Side-chain swaps in a nanobody against an ApaG domain

A methionine on one strand of the target, the ApaG domain from Akkermansiaceae, lay against three CDR2 side chains of the starting nanobody. All structures and binding effects described here were computed, and none was measured.

Target: MSTKSHSLPVYAPLEMRLVMSGVQAIRRPRPIYRTLFRISICNNGAHPVRLLGRKWTLRERNGNTRIIEASKVFNDYPTLAPGAVFSCSGCHEFDSPPVSMELRLFGNDELGTPFISSPLHFPRSCFQS

Starting binder: QVQLQESGGGLVQAGGSLRLSCAASGSISDIIYVGWYRQAPGKQRELVAHSLNRRIIDYADSVKGRFTISRDNAKNTVYLQMNSLKPEDTAVYYCNAEYISEESDGKEYWGQGTQVTVSS

Predicted complex (target, then binder):
């Protein structure tokens, strides 16, 4: 895990919204649980920003916690002009029912200064069937 | 690179039905997200129907109960069944797909669109 993203200033105008989600149990030799989601990202600021990476914090019922921090946002490095919206879909797989998912994005502002977003917390209702 | 191609548009009288198809050059079993969008002249593109995988489906309020999104893996095609069509459904309809990727790294693709015109 990069300590760099942990200490970055928050870019509050980057708004993330959970558009849709659901949990699918998949039977294999062992059952797995897949959370599917679609997220929209809007730059409500006055200046363009470039998104460079994402940080997921994932918890599941068996007590496992995963932190995934990686480059690219949805297989790209999008630049979001003021008011621009970028939507994307994805999934995460779990060995037991998921209990929480949190996303943060990080990138650079118009001056090249690094930032991290406010978190998107998936509501508890996303994990209750 | 995946390509999407819509078909099934045309001219239909109000109250009629059309089924739009979206054929994909890649396997649709690998698609996590499918969306149908439409754009009428002078308006912003708007969501009509979308789904995650085959099971999680949602519709715009204006089409709920009249339109049905579906997928047929054997034919490698996504469908939008449009019933009880109204003149306000007149638009160019686009299909949009994102392929499944753990950790949200999927690629997004758009078709070229198909015109639907509903006469009064």
């Amino acid at each position: 895990m990069s300590t760099k993203s942990h200490s970055l200033p928050v870019y509050a105008p980057l708004e993330m919204r959970l558009v849709m989600s659901g949990v699918q149990a998949i039977r294999r030799p062992r059952p797995i649980y897949r959370t599917l989601f679609r997220i929209s990202i809007c730059n409500n600021g006055a200046h363009p920003v470039r998104l460079l990476g994402r940080k997921w914090t994932l918890r599941e019922r068996n007590g496992n916690t995963r932190i995934i921090e990686a480059s690219k946002v949805f297989n790209d490095y999008p630049t979001l002009a003021p008011g621009a919206v970028f939507s994307c879909s994805g999934c995460h797989e779990f060995d037991s029912p998921p209990v929480s998912m949190e996303l943060r994005l990080f990138g650079n502002d118009e001056l090249g200064t690094p930032f991290i977003s406010s978190p998107l917390h998936f509501p508890r209702s996303c994990f209750q069937s | 690179q995946v390509q999407l191609q819509e078909s099934g548009g045309g001219l239909v009288q109000a109250g009629g039905s059309l089924r739009l198809s979206c054929a994909a050059s890649g396997s649709i079993s690998d698609i996590i997200y499918v969306g149908w969008y439409r754009q009428a002249p002078g308006k912003q593109r708007e969501l009509v129907a979308h789904s995650l995988n085959r099971r999680i489906i949602d519709y715009a309020d204006s089409v709920k109960g009249r339109f049905t999104i579906s997928r047929d893996n054997a034919k490698n095609t996504v469908y939008l069944q449009m019933n009880s069509l109204k003149p306000e459904d007149t638009a160019v309809y686009y299909c949009n797909a994102e392929y499944i990727s753990e950790e949200s790294d999927g690629k997004e693709y758009w078709g070229q669109g198909t015109q639907v015109t509903v006469s009064s």

Numbering runs sequentially along each chain rather than by an antibody scheme. Swaps were always in the binder, and each variant was compared with the parent sequence, the best design up to that point.

(1) The first variant combined I32L, R55V and Y99F. In CDR1, I32 had rested on target L36, G90 and C91, while R55 and Y99 had no lasting contact. With these swaps, the binder was predicted to grip the target less well. L32 lay on target S89 and G90 instead, and binder Y33 left S89. V55 only grazed the target and F99 stayed free, so the altered CDR1 packing was a plausible cause.

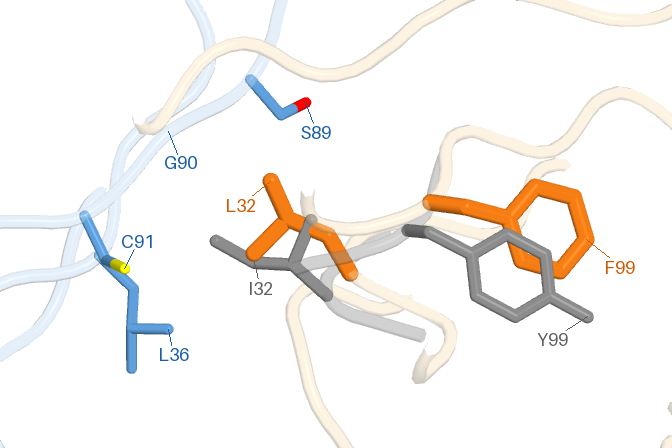
I32L and Y99F near target L36, S89, G90 and C91, with old side chains gray, new ones orange and target residues blue. Only one of the repeated predictions is pictured each time, with dashes for its possible hydrogen bonds; the description keeps to bonds found in a majority of the models.

(2) D58W replaced a CDR2 aspartate that brushed target M20. Carrying it, the binder was predicted to be weaker than the parent sequence. The indole made no more contact than the aspartate, and binder I32 slipped from target C91 to S89. The added bulk apparently bought no packing.

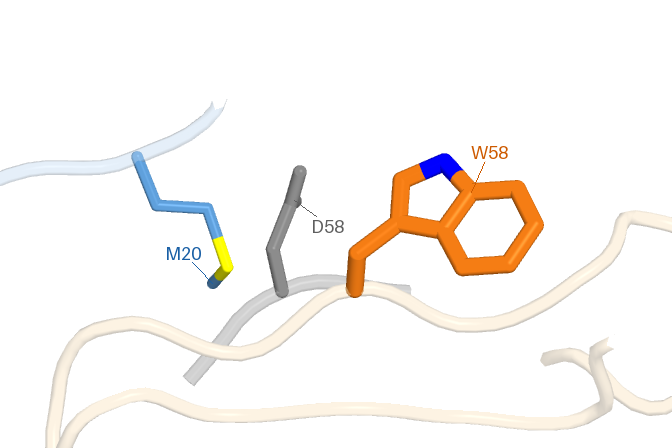
D58W beside target M20.

(3) Y33L was joined by S104D and K107D in CDR3. Y33 had lain against target R38 and S89, S104 had skimmed S89 to C91, and K107 had grazed N75. The computed result was a large loss of binding. No reliable pose emerged, leaving the lost aromatic ring and the added negative charge as untested explanations.

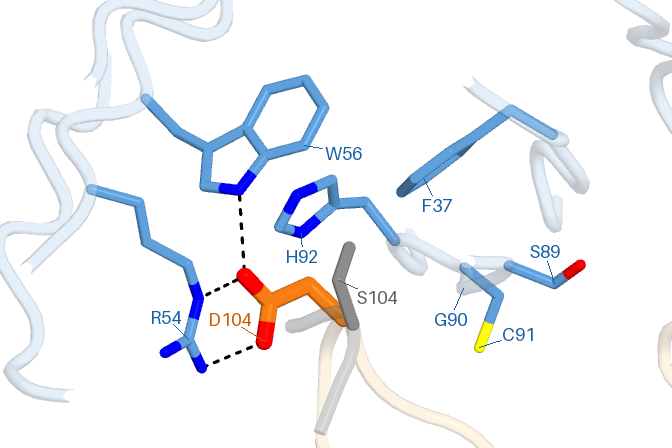
S104D with target R54, W56 and S89 to H92.

(4) L52F enlarged a CDR2 leucine seated on target M20, L36 and F37, and E108L replaced a CDR3 glutamate with no stable partner. With both, the modelled grip was far worse. The binder could not be placed with confidence. A phenyl ring may have overfilled the leucine's space, although E108L could also have contributed.

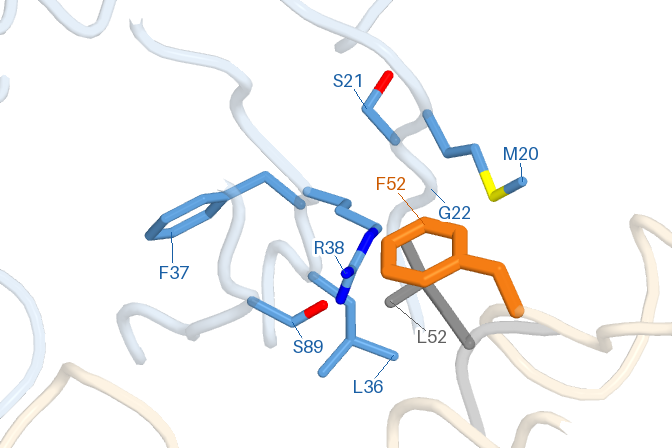
L52F among target M20, L36 and F37.

(5) H50V changed a CDR2 histidine that packed against target M20. Carrying this swap alone, the binder was expected to be far weaker. No dependable pose was found. A short, branched valine perhaps could not replace the flat ring against the methionine.

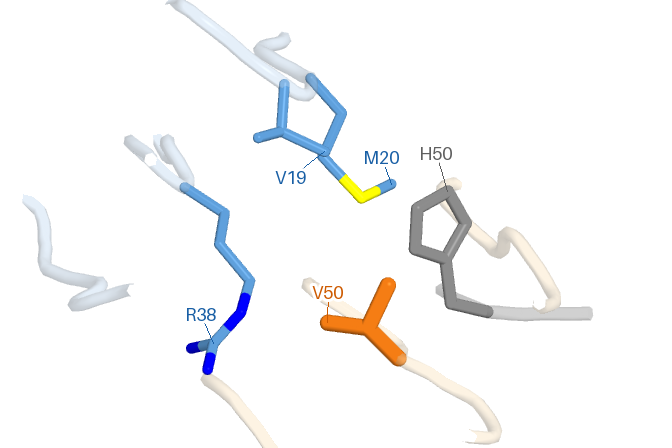
H50V near target V19, M20 and R38.

(6) E98A and E108D altered two CDR3 glutamates. E98 had formed a salt bridge with target R38, packed on C88 and hydrogen-bonded to the S89 backbone, whereas E108 had been unengaged. The predicted result was an improvement in binding. A98 only brushed S89, and D108 took over the salt bridge, suggesting that R38 was better served by a carboxylate from this position. Both swaps entered the parent sequence.

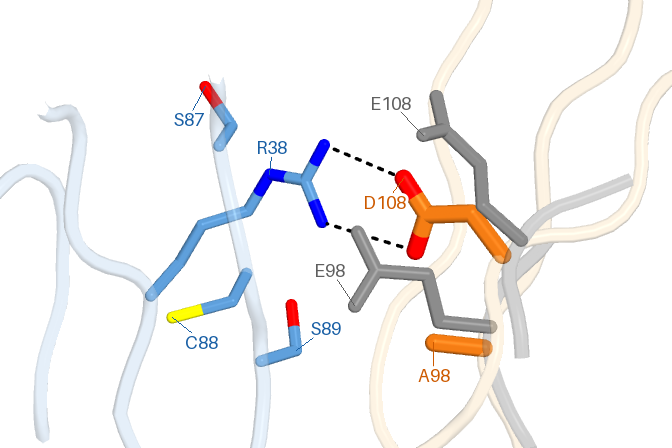
E98A and E108D with target R38 and S87 to S89.

(7) S101Y replaced a CDR3 serine that had no steady contact. With it, the binder was predicted to grip the target better. Y101 packed on target N75, and binder N53 and I100 settled on L36 and C91, although binder E103 lost a backbone hydrogen bond to target R54. The longer side chain likely reached a loop that serine could not. The swap was retained.

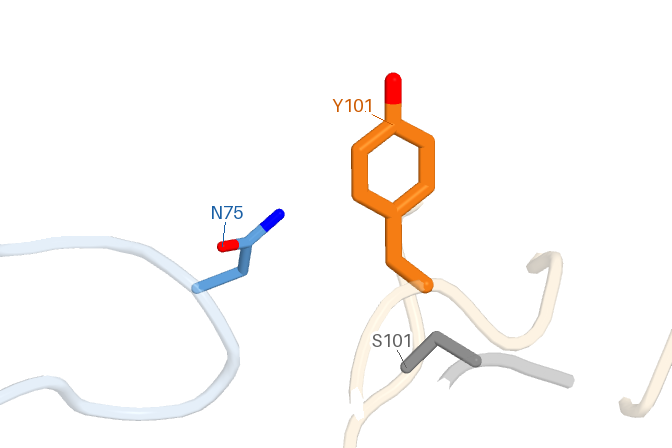
S101Y beside target N75.

(8) A98P and I100V were made together. A98 had lightly touched target R38 and S89, and I100 had rested on C91. Carrying both, the binder was predicted to be far weaker than the parent sequence. Its pose was uncertain. Proline may have distorted the base of CDR3, or valine may have fallen short of C91.

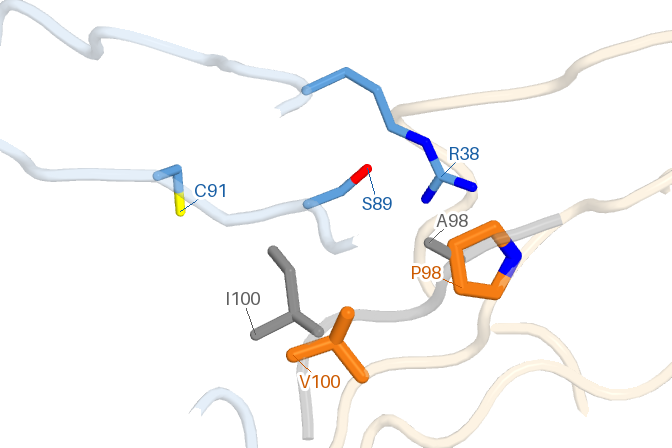
A98P and I100V, laid onto the parent's pose, with target R38, S89 and C91.

(9) This variant carried I57L, D58G and D105R. I57 and D58 had grazed target M20, while D105 had paired with target R54 and packed on F74. The computed effect was a large loss of binding. R105 lay on N75 with no salt bridge, and binder S104 and G106 lost their backbone hydrogen bonds to target C91 and S89. The CDR2 contacts remained faint. Placing a positive charge near an arginine plausibly pulled CDR3 off the strand, though this swap was not tested alone.

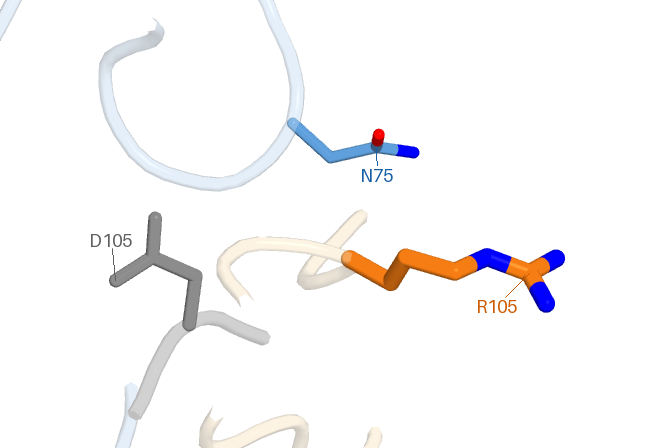
D105R with target N75, the parent binder laid onto the new pose.

(10) L52A shortened the leucine covering target M20, S21, L36 and F37, and D58E lengthened the aspartate at the edge of M20. With these, the modelled grip was worse. A52 reached only M20, and binder N53 and I56 let go of L36 and G22. New packing on M20 by binder E58 and Y33 apparently did not compensate for the exposed hydrophobic patch.

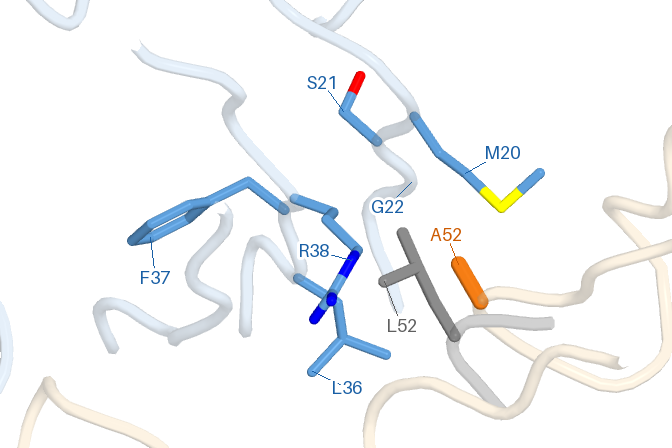
L52A with target M20, S21, L36 and F37.

(11) S104D was paired with D108S. S104 had hydrogen-bonded to target R54, packed on H92 and made a backbone bond with C91, and D108 had held the R38 salt bridge. Carrying the pair, the binder was expected to be weaker. D104 gained a salt bridge with target R54 and a hydrogen bond to W56 but lost the C91 bond, and S108 had no steady partner. The new polar contacts seemingly counted for less than those surrendered.

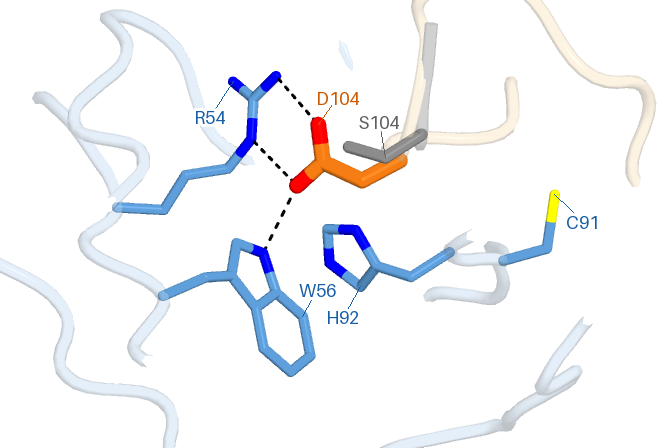
S104D with target R54, W56, C91 and H92.

(12) I31L, N53G and S104G came together. I31 had made no lasting contact, N53 had packed on target L36, and S104 had engaged target R54, C91 and H92. The predicted result was better binding. L31 stayed free, G53 barely reached L36, and G104 kept only the backbone bond to C91. Binder I100 gained target G90, and E103 formed a salt bridge with target R54. Glycine may have let CDR3 settle, but no single swap could be credited. All three were carried forward.

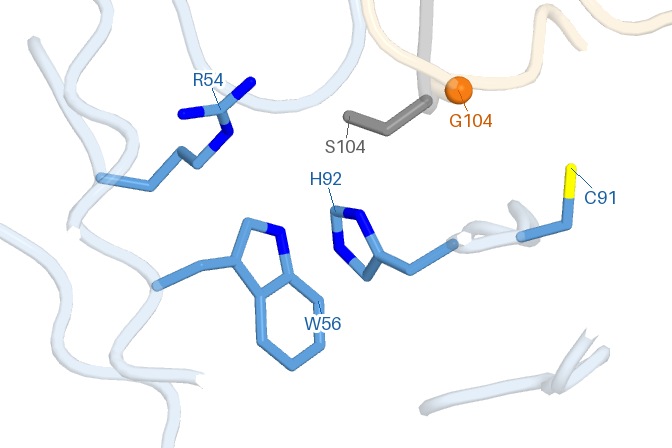
S104G with target R54, W56, C91 and H92.

(13) R54N in CDR2 accompanied G104S and G106A. The binder's R54 had no steady contact, G104 had bonded to the target C91 backbone, and G106 to N75 and S89. With these swaps, the modelled grip was about the same. The C91 and S89 bonds survived, A106 packed on S89, and binder Y33 and Y101 gained contacts with M20 and N75. Meanwhile, the bond from position 106 to N75, the I100 packing and the E103 salt bridge disappeared. Gains and losses may have cancelled, and the parent sequence stayed unchanged.

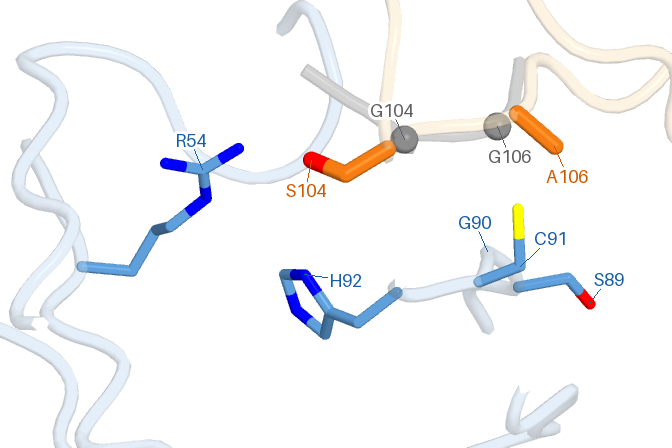
G104S and G106A along target S89 to H92.

(14) R54N was then made alone, replacing the same unengaged binder arginine. Carrying it, the binder was predicted to differ little from the parent sequence. N54 found no partner either, consistent with a position outside the interface. The swap was not kept.

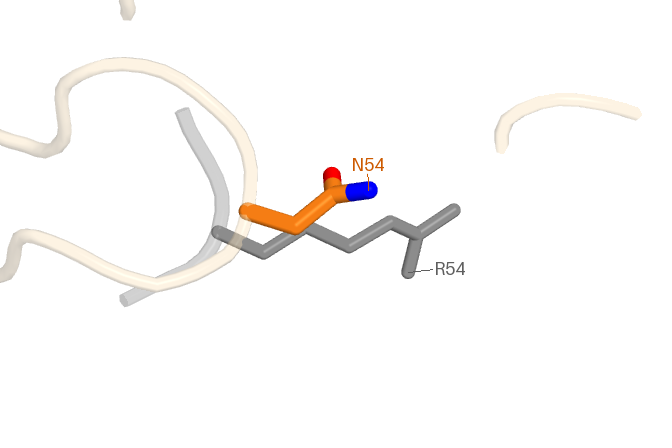
The binder's R54N, with no target residue close enough to draw.

(15) Y33W and D108N changed two partners of target R38, the tyrosine that packed on it and the aspartate that paired with its charge. The computed result was a large loss of binding. W33 still lay on R38, but N108 offered only hydrogen bonds, to R38 and the S87 backbone. Binder E103 moved from target R54 to R66 and H92, and D105 lost its bond to N75. As in variant 11, a neutral residue at 108 accompanied a loss, implicating the charge, though the larger ring may have shared the blame.

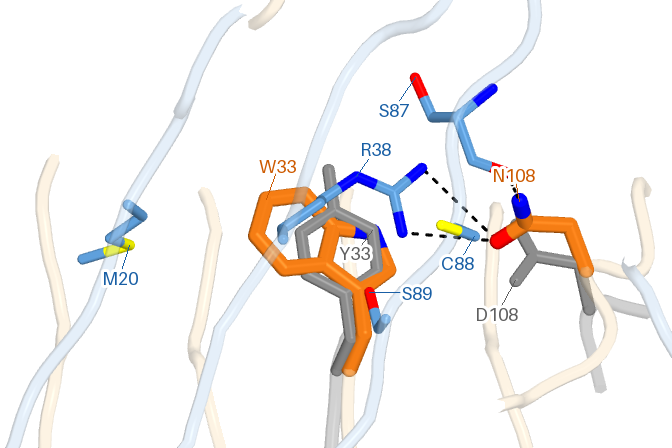
Y33W and D108N around target R38 and S87.

(16) S51P and L52Q altered adjacent CDR2 residues. S51 had skimmed target M20, and L52 had covered M20, S21, L36 and F37. With both, the predicted grip was far worse. The pose shifted, both new residues merely grazed V19 and M20, and binder H50 and I56 came off M20. A polar amide probably suited the hydrophobic patch poorly, and proline may have bent the backbone.

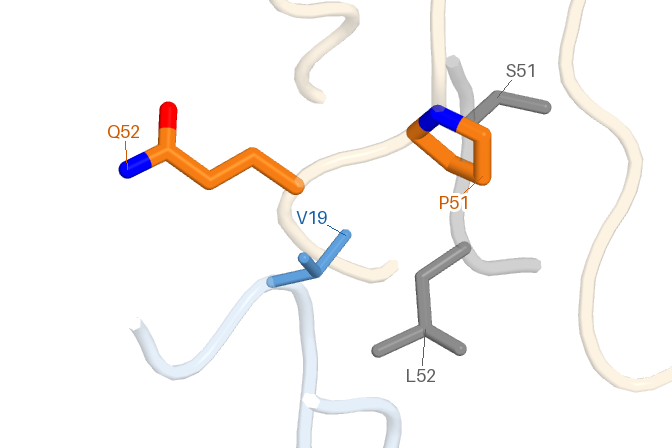
S51P and L52Q with target V19, the parent binder laid onto the new pose.

Variant 12 was the best design overall, carrying I31L, N53G, E98A, S101Y, S104G and E108D. Its modelled interface was confident, and its predicted binding was far better than that of the starting binder.

Final binder: QVQLQESGGGLVQAGGSLRLSCAASGSISDLIYVGWYRQAPGKQRELVAHSLGRRIIDYADSVKGRFTISRDNAKNTVYLQMNSLKPEDTAVYYCNAAYIYEEGDGKDYWGQGTQVTVSS

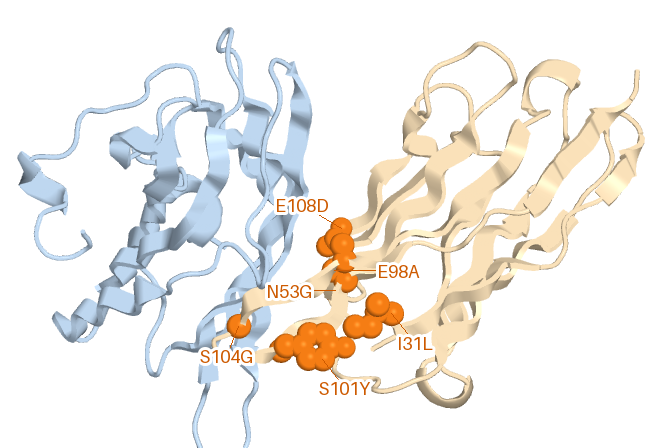
The final complex, with the target pale blue, the binder pale orange and side chains that differ from the start as orange spheres.

The predictions favored a binder that covered target M20, L36 and F37 with a medium-sized aliphatic side chain, L52, flanked on M20 by H50 and I56. At target R38 they favored the Y33 ring and a carboxylate at 108, with alanine at 98. Target R54 was best met by acidic residues at 103 and 105, and the N75 loop by tyrosine at 101. Along target S89 to C91, the preferred arrangement had isoleucines at 32 and 100 and small residues at 104 and 106 that preserved the backbone hydrogen bonds.

The clearest swaps to avoid were H50V and D58W, each predicted to weaken binding alone. On the evidence of combined swaps, the predictions also disfavored a larger, smaller or polar residue at 52, a neutral one at 108, aspartate at 104, arginine at 105, and proline at 51 or 98.